# Fitting a nanobody to glutaredoxin 4

A tryptophan sits in a loop of glutaredoxin 4 from Haemophilus influenzae, near strands and helices that mix hydrophobic side chains with glutamates. This surface is our target, and the binder is a nanobody.

Target sequence: METLDKIKKQISENPILIYMKGSPKLPSCGFPARASEALMHCKVPFGYVDILQHPDIRAELPTYANWPTFPQLWVEGELIGGCDIILEMYQAGELQTLLAEVAAKHA

Starting binder: EVQLVESGGGLVQPGGSLTLSCAASGFTISDYVMAWYRQAPGKKRELVAYIFPKGLTAYMKSVKGRFTISRDNAKNSVYLQMNSLRAEDTAVYYCAARLPSTVLKYWGQGTLVTVSS

In silico complex, binder last:
């Protein structure tokens, strides 16, 4: 399977998906601990891809997304944002609202 | 110059309906996350609804099922259909826009909605 097809499949099959360096419980230095913690505090099911274990995805996702950095939070096929957006939305209560709504649709 | 201009506010009885409009100028909303916020007197401004560029929507719990956000990129406009209005929906409603890449928002000046007998 071509890398781009893998990315499209992951995004379409996972209503809430984060691409990050490391995992949510063991984030690497490329994803601030506060952003990872914020996502976990939303208390909804979500998928992740550790791009350090998937160098093909790490190389190709930025072009597909037109977004150069990680983490990348994807919700129902839309790129929501990276670290700064995740934190801003969490602090305002907006991330919790979005993710709860999406999780309820796919429960 | 970037502007967001809300319209459609007014006085309505409980159980009634209103449609709010937000016309954008100075930029094209196609790639923007658009949102409605509201602020009642003495309260913090709160998110009402989002709509993302590809159509993903989310609503605060108290308005879900009663309010519908929509966008018309051809008219460069965003709408909020408000049904089954309640007294607690009384607030100034603000349109907001941001790119997915930034926390910075453009804001409109607001339109007043009053739900009262």
């Amino acid at each position: 399977m071509e890398t781009l097809d893998k990315i499209k499949k992951q995004i379409s099959e996972n209503p809430i998906l984060i691409y990050m360096k490391g995992s949510p419980k063991l984030p690497s230095c490329g994803f601030p601990a506060r952003a990872s913690e914020a996502l976990m505090h939303c208390k909804v099911p979500f998928g992740y891809v550790d791009i350090l274990q998937h160098p093909d995805i790490r190389a190709e996702l930025p072009t597909y997304a037109n977004w150069p950095t990680f983490p990348q939070l994807w919700v129902e096929g839309e790129l929501i944002g990276g670290c700064d957006i995740i934190l801003e939305m969490y602090q305002a209560g907006e991330l919790q609202t979005l993710l709860a709504e999406v999780a309820a649709k796919h429960a | 110059e970037v502007q967001l201009v809300e319209s459609g506010g007014g006085l309505v009885q409980p159980g009634g309906s209103l449609t709010l409009s937000c016309a954008a100028s100075g930029f094209t909303i196609s790639d923007y996350v658009m949102a409605w916020y509201r602020q009642a007197p003495g309260k913090k401004r709160e998110l009402v609804a989002y709509i993302f560029p590809k159509g993903l929507t989310a609503y605060m719990k108290s308005v879900k099922g009663r309010f519908t956000i929509s966008r018309d990129n051809a008219k460069n406009s965003v709408y909020l259909q408000m049904n089954s209005l309640r007294a607690e929906d009384t607030a100034v409603y603000y349109c907001a826009a941001r790119l997915p890449s930034t926390v910075l928002k453009y804001w409109g000046q607001g339109t007043l909605v009053t739900v009262s007998s």

All structures and binding outcomes here are computed predictions, not measurements. Numbering runs sequentially along each chain, without an antibody scheme.

Initially, the binder's CDR2 loop lies against the target's Glu78 strand and Glu94 helix, while CDR3 reaches Trp67, Ile85 and Glu88. Each mutant is compared with the parent sequence, the best design so far. Edited residues always belong to the binder, and the residues they touch to the target.

## 1. Positions 59 and 100

The edits are tyrosine 59 to leucine and proline 100 to leucine. Tyr59 grazes Thr97 and Glu101, while Pro100 skims Trp67, Ile85 and the strand around Ile80. The binder is now predicted to bind slightly less readily.

Leu100 packs against Trp67 and Ile80, and Leu59 makes a backbone hydrogen bond to Glu101. The binder's Lys64 loses its salt bridge to Glu101, however, which may help cancel those gains.

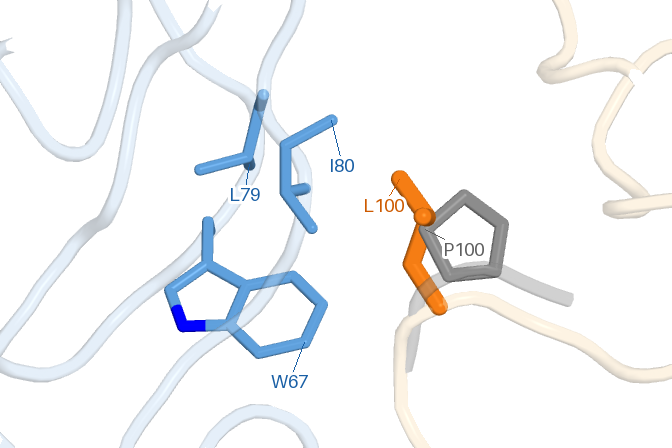
Proline 100 to leucine near Trp67, Leu79 and Ile80, with the old side chain gray, the new one orange and target residues blue. The close-ups each come from a single predicted structure, whose polar contacts are dashed; a bond that most other predictions lack is treated as absent in the text.

## 2. Positions 53 and 58

CDR2 is altered by proline 53 to leucine and alanine 58 to leucine. Pro53 brushes Glu78, and Ala58 rests on Leu98 and Glu101. The predicted grip tightens, making this the parent sequence.

Leu53 forms a backbone hydrogen bond to Glu78, and Leu58 spans Glu94, Thr97 and Leu98. The longer side chain probably covers the helix better, though either edit could contribute.

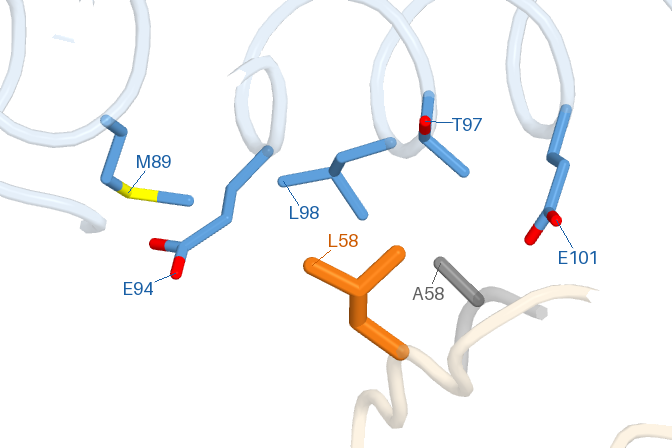
Alanine 58 to leucine beside the target's Glu94, Thr97 and Leu98.

## 3. Positions 54, 100 and 104

Here we follow lysine 54 to arginine, proline 100 to valine and leucine 104 to asparagine. Lys54 contacts Glu78, Pro100 skims the Ile80 strand, and Leu104 has no steady partner. Predicted binding improves slightly, and all three edits carry forward.

Arg54 adds a hydrogen bond to the Gly77 backbone, and Val100 settles on Leu79 and Ile80. Either could explain the gain, while Asn104 stays unengaged.

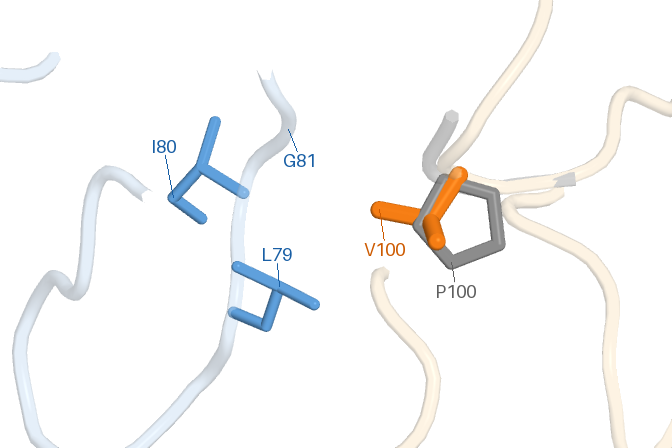
Proline 100 to valine beside the target's Leu79, Ile80 and Gly81.

## 4. Positions 103 and 105

This mutant carries valine 103 to lysine and lysine 105 to glutamate. Val103 lies against Asp84 and Glu88, and Lys105 forms a salt bridge with Glu88. The binder is now expected to bind less readily.

Lys103 takes over the bridge but does not touch Asp84, and Glu105 finds no partner. A negative charge near this acidic helix is probably unwelcome.

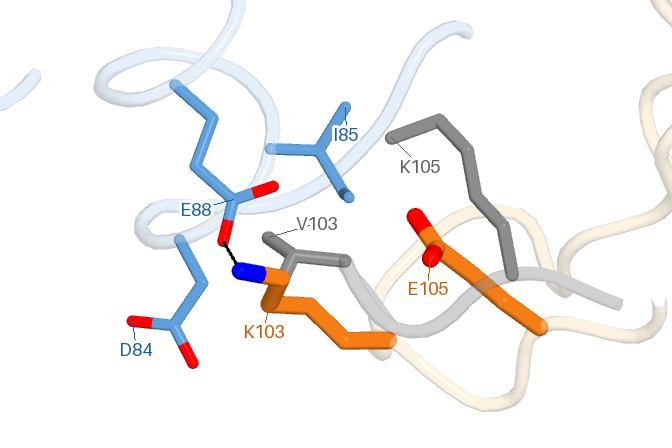
Valine 103 to lysine and lysine 105 to glutamate near the target's Asp84 and Glu88.

## 5. Positions 53, 98 and 100

The binder takes leucine 53 to histidine, arginine 98 to tryptophan and valine 100 to methionine. Leu53 grazes Glu78, Arg98 leans on Ile85, and Val100 covers Leu79 and Ile80. Its modelled grip loosens sharply.

His53 hydrogen-bonds to Glu78, but Trp98 hardly reaches Ile85 and Met100 keeps only Leu79. The binder's Leu56 also leaves Leu98, suggesting that lost hydrophobic packing outweighs the polar gains.

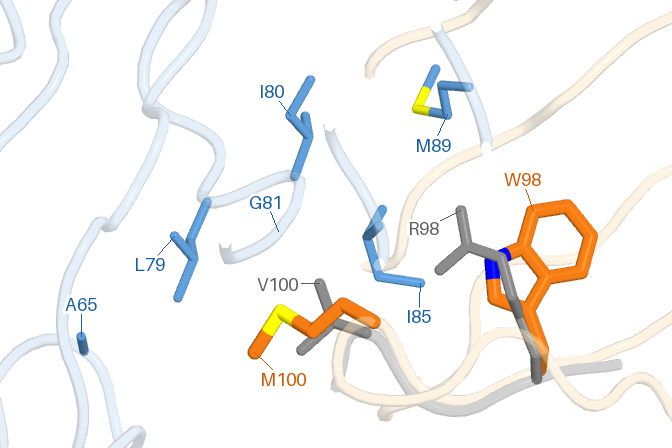
Valine 100 to methionine and arginine 98 to tryptophan near the target's Leu79, Ile80 and Ile85.

## 6. Positions 54, 56 and 103

Next come arginine 54 to histidine, leucine 56 to lysine and valine 103 to arginine. Arg54 holds Gly77 and Glu78; Leu56 nestles among Val75, Glu76, Glu78 and Leu98; Val103 meets Asp84 and Glu88. Predicted binding worsens greatly.

No reliable bound arrangement emerges. Placing a charge against the hydrophobic Val75 and Leu98 is one plausible cause.

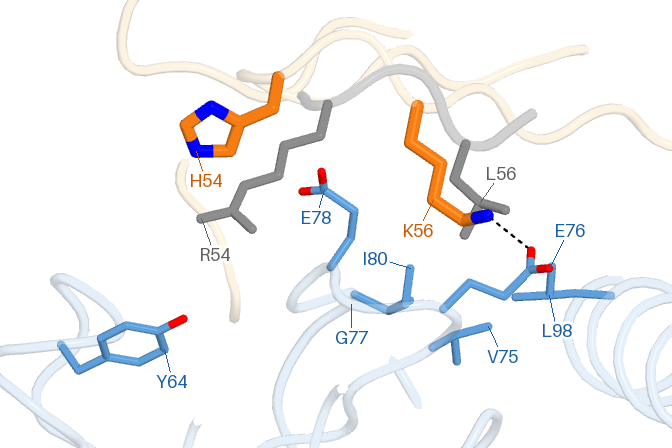
Leucine 56 to lysine and arginine 54 to histidine near the target's Val75, Glu78 and Leu98.

## 7. Positions 52 and 56

The edits are phenylalanine 52 to histidine and leucine 56 to histidine. Phe52 rests on Ile80, and Leu56 reaches Val75 and Leu98. The binder is predicted to bind far less readily.

It can no longer be placed on the target with confidence. Polar histidines probably substitute poorly for two oily side chains here.

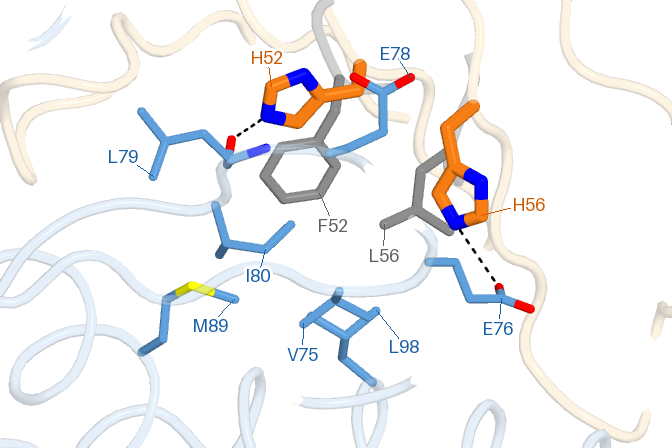
Histidine edits at 52 and 56 near the target's Val75, Ile80 and Leu98.

## 8. Positions 54 and 58

Two reversions alter the binder: arginine 54 to lysine and leucine 58 to alanine. Arg54 bonds to Gly77 and Glu78, while Leu58 covers Glu94, Thr97 and Leu98. The computed grip loosens.

Lys54 misses Gly77, and Ala58 reaches only Leu98. These losses support the idea that the earlier added contacts matter, without separating their effects.

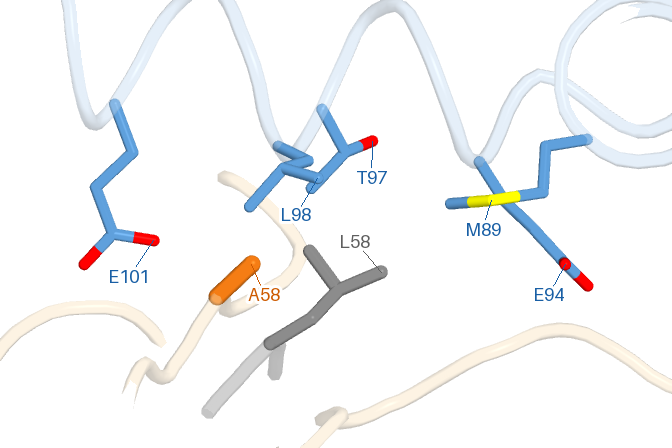
Leucine 58 to alanine beside the target's Glu94, Thr97 and Leu98.

## 9. Positions 50, 54 and 100

Now consider tyrosine 50 to lysine, arginine 54 to proline and valine 100 to isoleucine. Tyr50 packs against Glu94 and hydrogen-bonds to it, Arg54 bonds to Gly77 and Glu78, and Val100 touches Leu79 and Ile80. Predicted binding worsens slightly.

Lys50 forms a salt bridge with Glu94, and Ile100 preserves valine's contacts. Pro54, which cannot donate hydrogen bonds, loses both of arginine's, perhaps explaining the small cost.

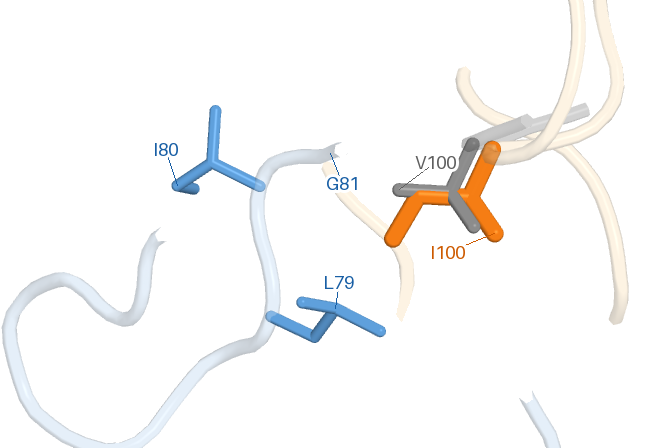
Valine 100 to isoleucine beside the target's Leu79 and Ile80.

## 10. Positions 56 and 58

This mutant pairs leucine 56 to histidine with leucine 58 to valine. Both leucines touch Leu98, with Leu56 also reaching Val75 and Leu58 reaching Thr97. The binder is expected to bind much less readily.

His56 hydrogen-bonds to Glu76 and Glu78 but abandons Val75 and Leu98, while Val58 loses Thr97. The new polar bonds seem a poor trade for that packing.

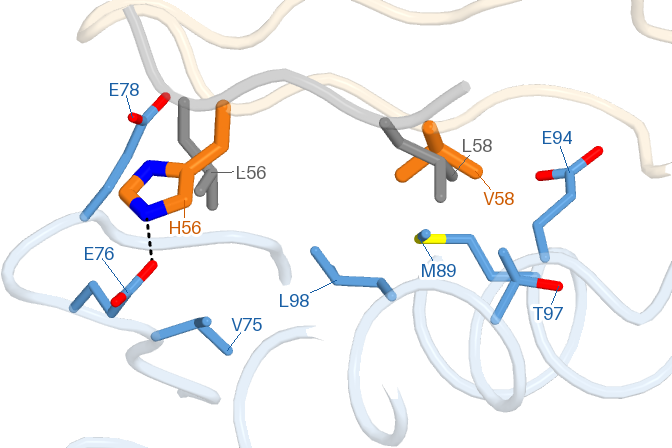
Leucine 56 to histidine and leucine 58 to valine near the target's Val75, Glu78 and Leu98.

## 11. Positions 100 and 101

CDR3 is altered by valine 100 to glutamine and serine 101 to isoleucine. Val100 sits on Leu79 and Ile80, and Ser101 on Trp67. The predicted grip loosens a little.

Gln100 exchanges packing for a hydrogen bond to the Leu79 backbone. Ile101 still touches only Trp67, so its extra bulk apparently buys little.

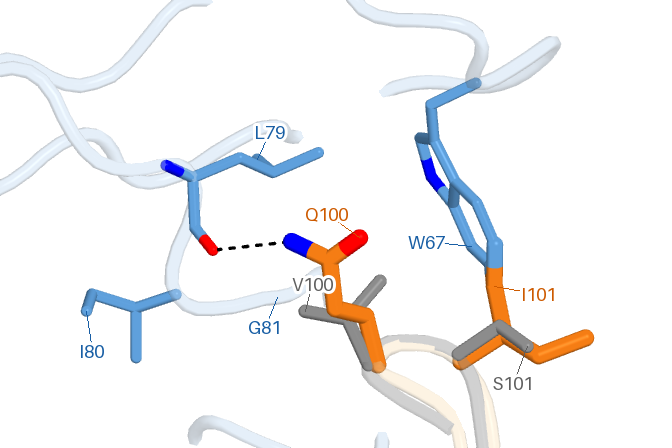
Valine 100 to glutamine and serine 101 to isoleucine near the target's Trp67 and Leu79.

## 12. Positions 56 and 98

Here the edits are leucine 56 to alanine and arginine 98 to tryptophan. Leu56 lies between the Val75 region and Leu98, and Arg98 contacts Ile85. Computed binding worsens greatly.

The modelled complex is too uncertain to read contacts from. Alanine may be too short to replace leucine, but Trp98 also appears in mutant 5 and could share the blame.

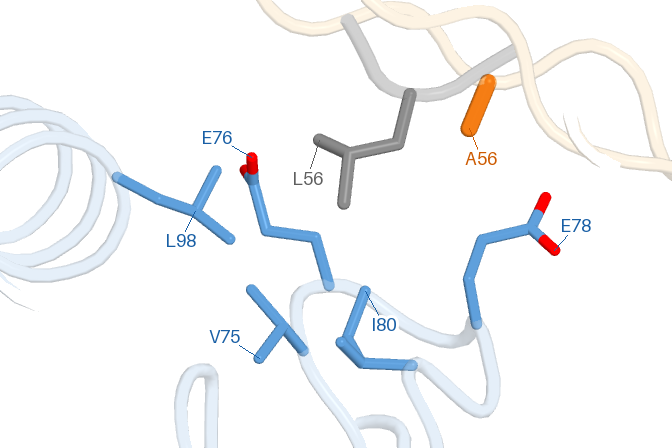
Leucine 56 to alanine near the target's Val75, Glu78 and Leu98.

## 13. Positions 58, 100 and 105

This mutant combines leucine 58 to alanine, valine 100 to proline and lysine 105 to arginine. The old residues contact the Glu94 helix, the Ile80 strand and Glu88, respectively. The binder is predicted to bind far less readily.

Arg105 keeps the salt bridge, but Ala58 retains only Leu98 and Pro100 merely brushes Trp67. The binder's Tyr50 also loses Glu94. Thinning the packing in both loops may unsettle the wider interface.

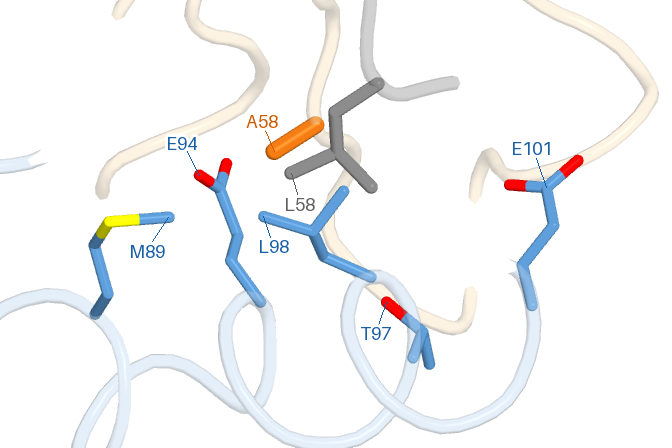
Leucine 58 to alanine near the target's Glu94, Thr97 and Leu98.

## 14. Positions 54 and 100

The binder takes arginine 54 to tyrosine and valine 100 to tyrosine. Arg54 engages Gly77 and Glu78, and Val100 meets Leu79 and Ile80. Its modelled grip stays about the same, and the parent sequence is kept.

Tyr54 holds Glu78 but loses Gly77. Tyr100 lies against Trp67 and Leu79 and hydrogen-bonds to the backbones of Ala65 and Asn66. Gains and losses plausibly balance.

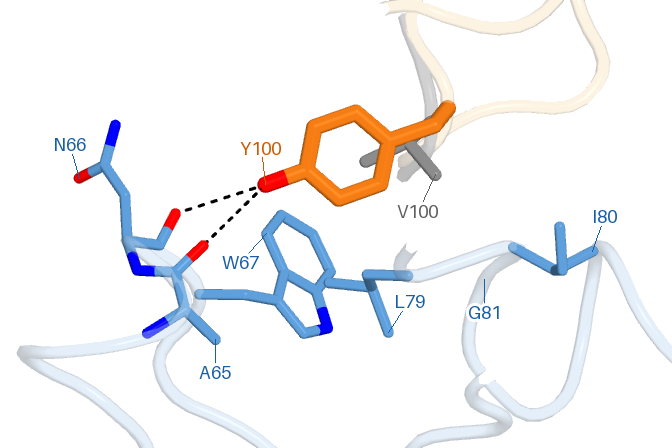
Valine 100 to tyrosine near the target's Ala65, Asn66, Trp67 and Leu79.

## 15. Positions 101 and 102

We turn to serine 101 to phenylalanine and threonine 102 to phenylalanine. Ser101 touches Trp67, while Thr102 grazes Ile85. Predicted binding improves, and this becomes the parent sequence.

Both rings pack against Trp67, and Phe101 also reaches Gln72, Leu79, Gly81 and Gly82. Flat aromatic faces likely suit the tryptophan and the backbone that glycines leave exposed, outweighing the contact lost between the binder's Val100 and Ile80.

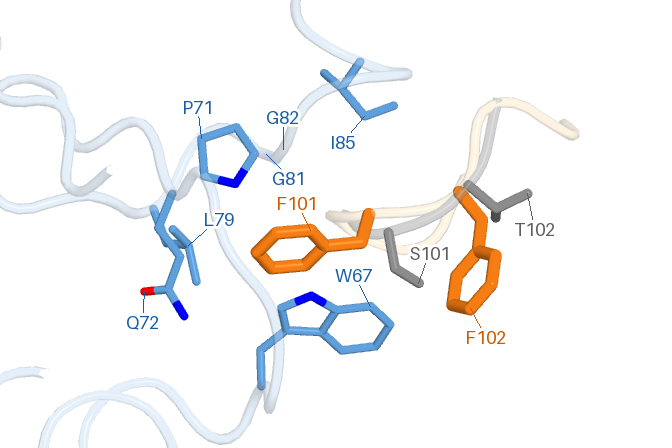
Phenylalanine edits at 101 and 102 near the target's Trp67, Gln72, Gly81 and Gly82.

## 16. Positions 58 and 101

The edits are leucine 58 to arginine and phenylalanine 101 to serine. Leu58 covers Glu94, Thr97 and Leu98, and Phe101 the patch beside Trp67. The binder is now expected to bind less readily.

Arg58 forms salt bridges with Glu94 and Glu101, but Ser101 has no steady contact. The binder shifts, and its Leu47 and Tyr50 leave Glu94. Either the missing ring or the new charge could be responsible.

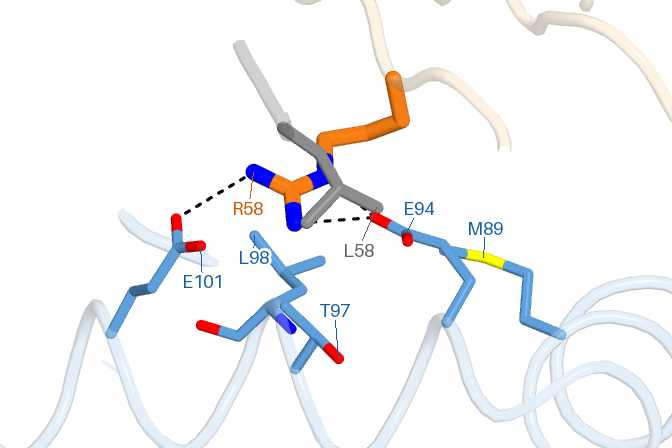
Leucine 58 to arginine beside the target's Glu94, Leu98 and Glu101.

## What this target wants

The best design is mutant 15, predicted to bind far better than the start. It carries Leu53, Arg54, Leu58, Val100, Phe101, Phe102 and Asn104.

Final binder: EVQLVESGGGLVQPGGSLTLSCAASGFTISDYVMAWYRQAPGKKRELVAYIFLRGLTLYMKSVKGRFTISRDNAKNSVYLQMNSLRAEDTAVYYCAARLVFFVNKYWGQGTLVTVSS

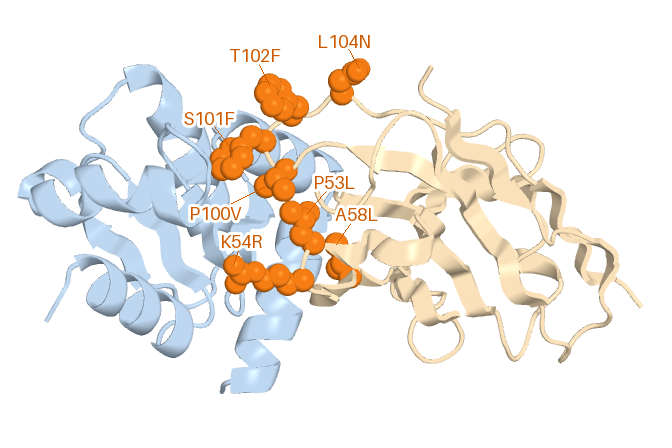
The final complex, with the target pale blue, the binder pale orange and side chains that differ from the start as orange spheres.

In CDR2, the predictions favor hydrophobic packing: Phe52 on the target's Ile80, Leu56 against Val75 and Leu98, and Leu58 along the helix. Backbone hydrogen bonds to Glu78 and a bond from the binder's Tyr50 to Glu94 frame this patch. Position 54 appears more tolerant.

In CDR3, they favor aromatic rings at 101 and 102 against the target's Trp67. Valine suits position 100, though tyrosine also seems acceptable. Along the target's Asp84 to Glu88 stretch, they favor keeping the binder's Arg98, Val103 and a positive charge at 105.

The predictions argue against polar or tiny residues at 56, shorter or charged ones at 58, tryptophan at 98 and an acid at 105, although each is tested only alongside other edits. Despite the target's many glutamates, they favor preserving hydrophobic contact over trading it for another hydrogen bond or salt bridge.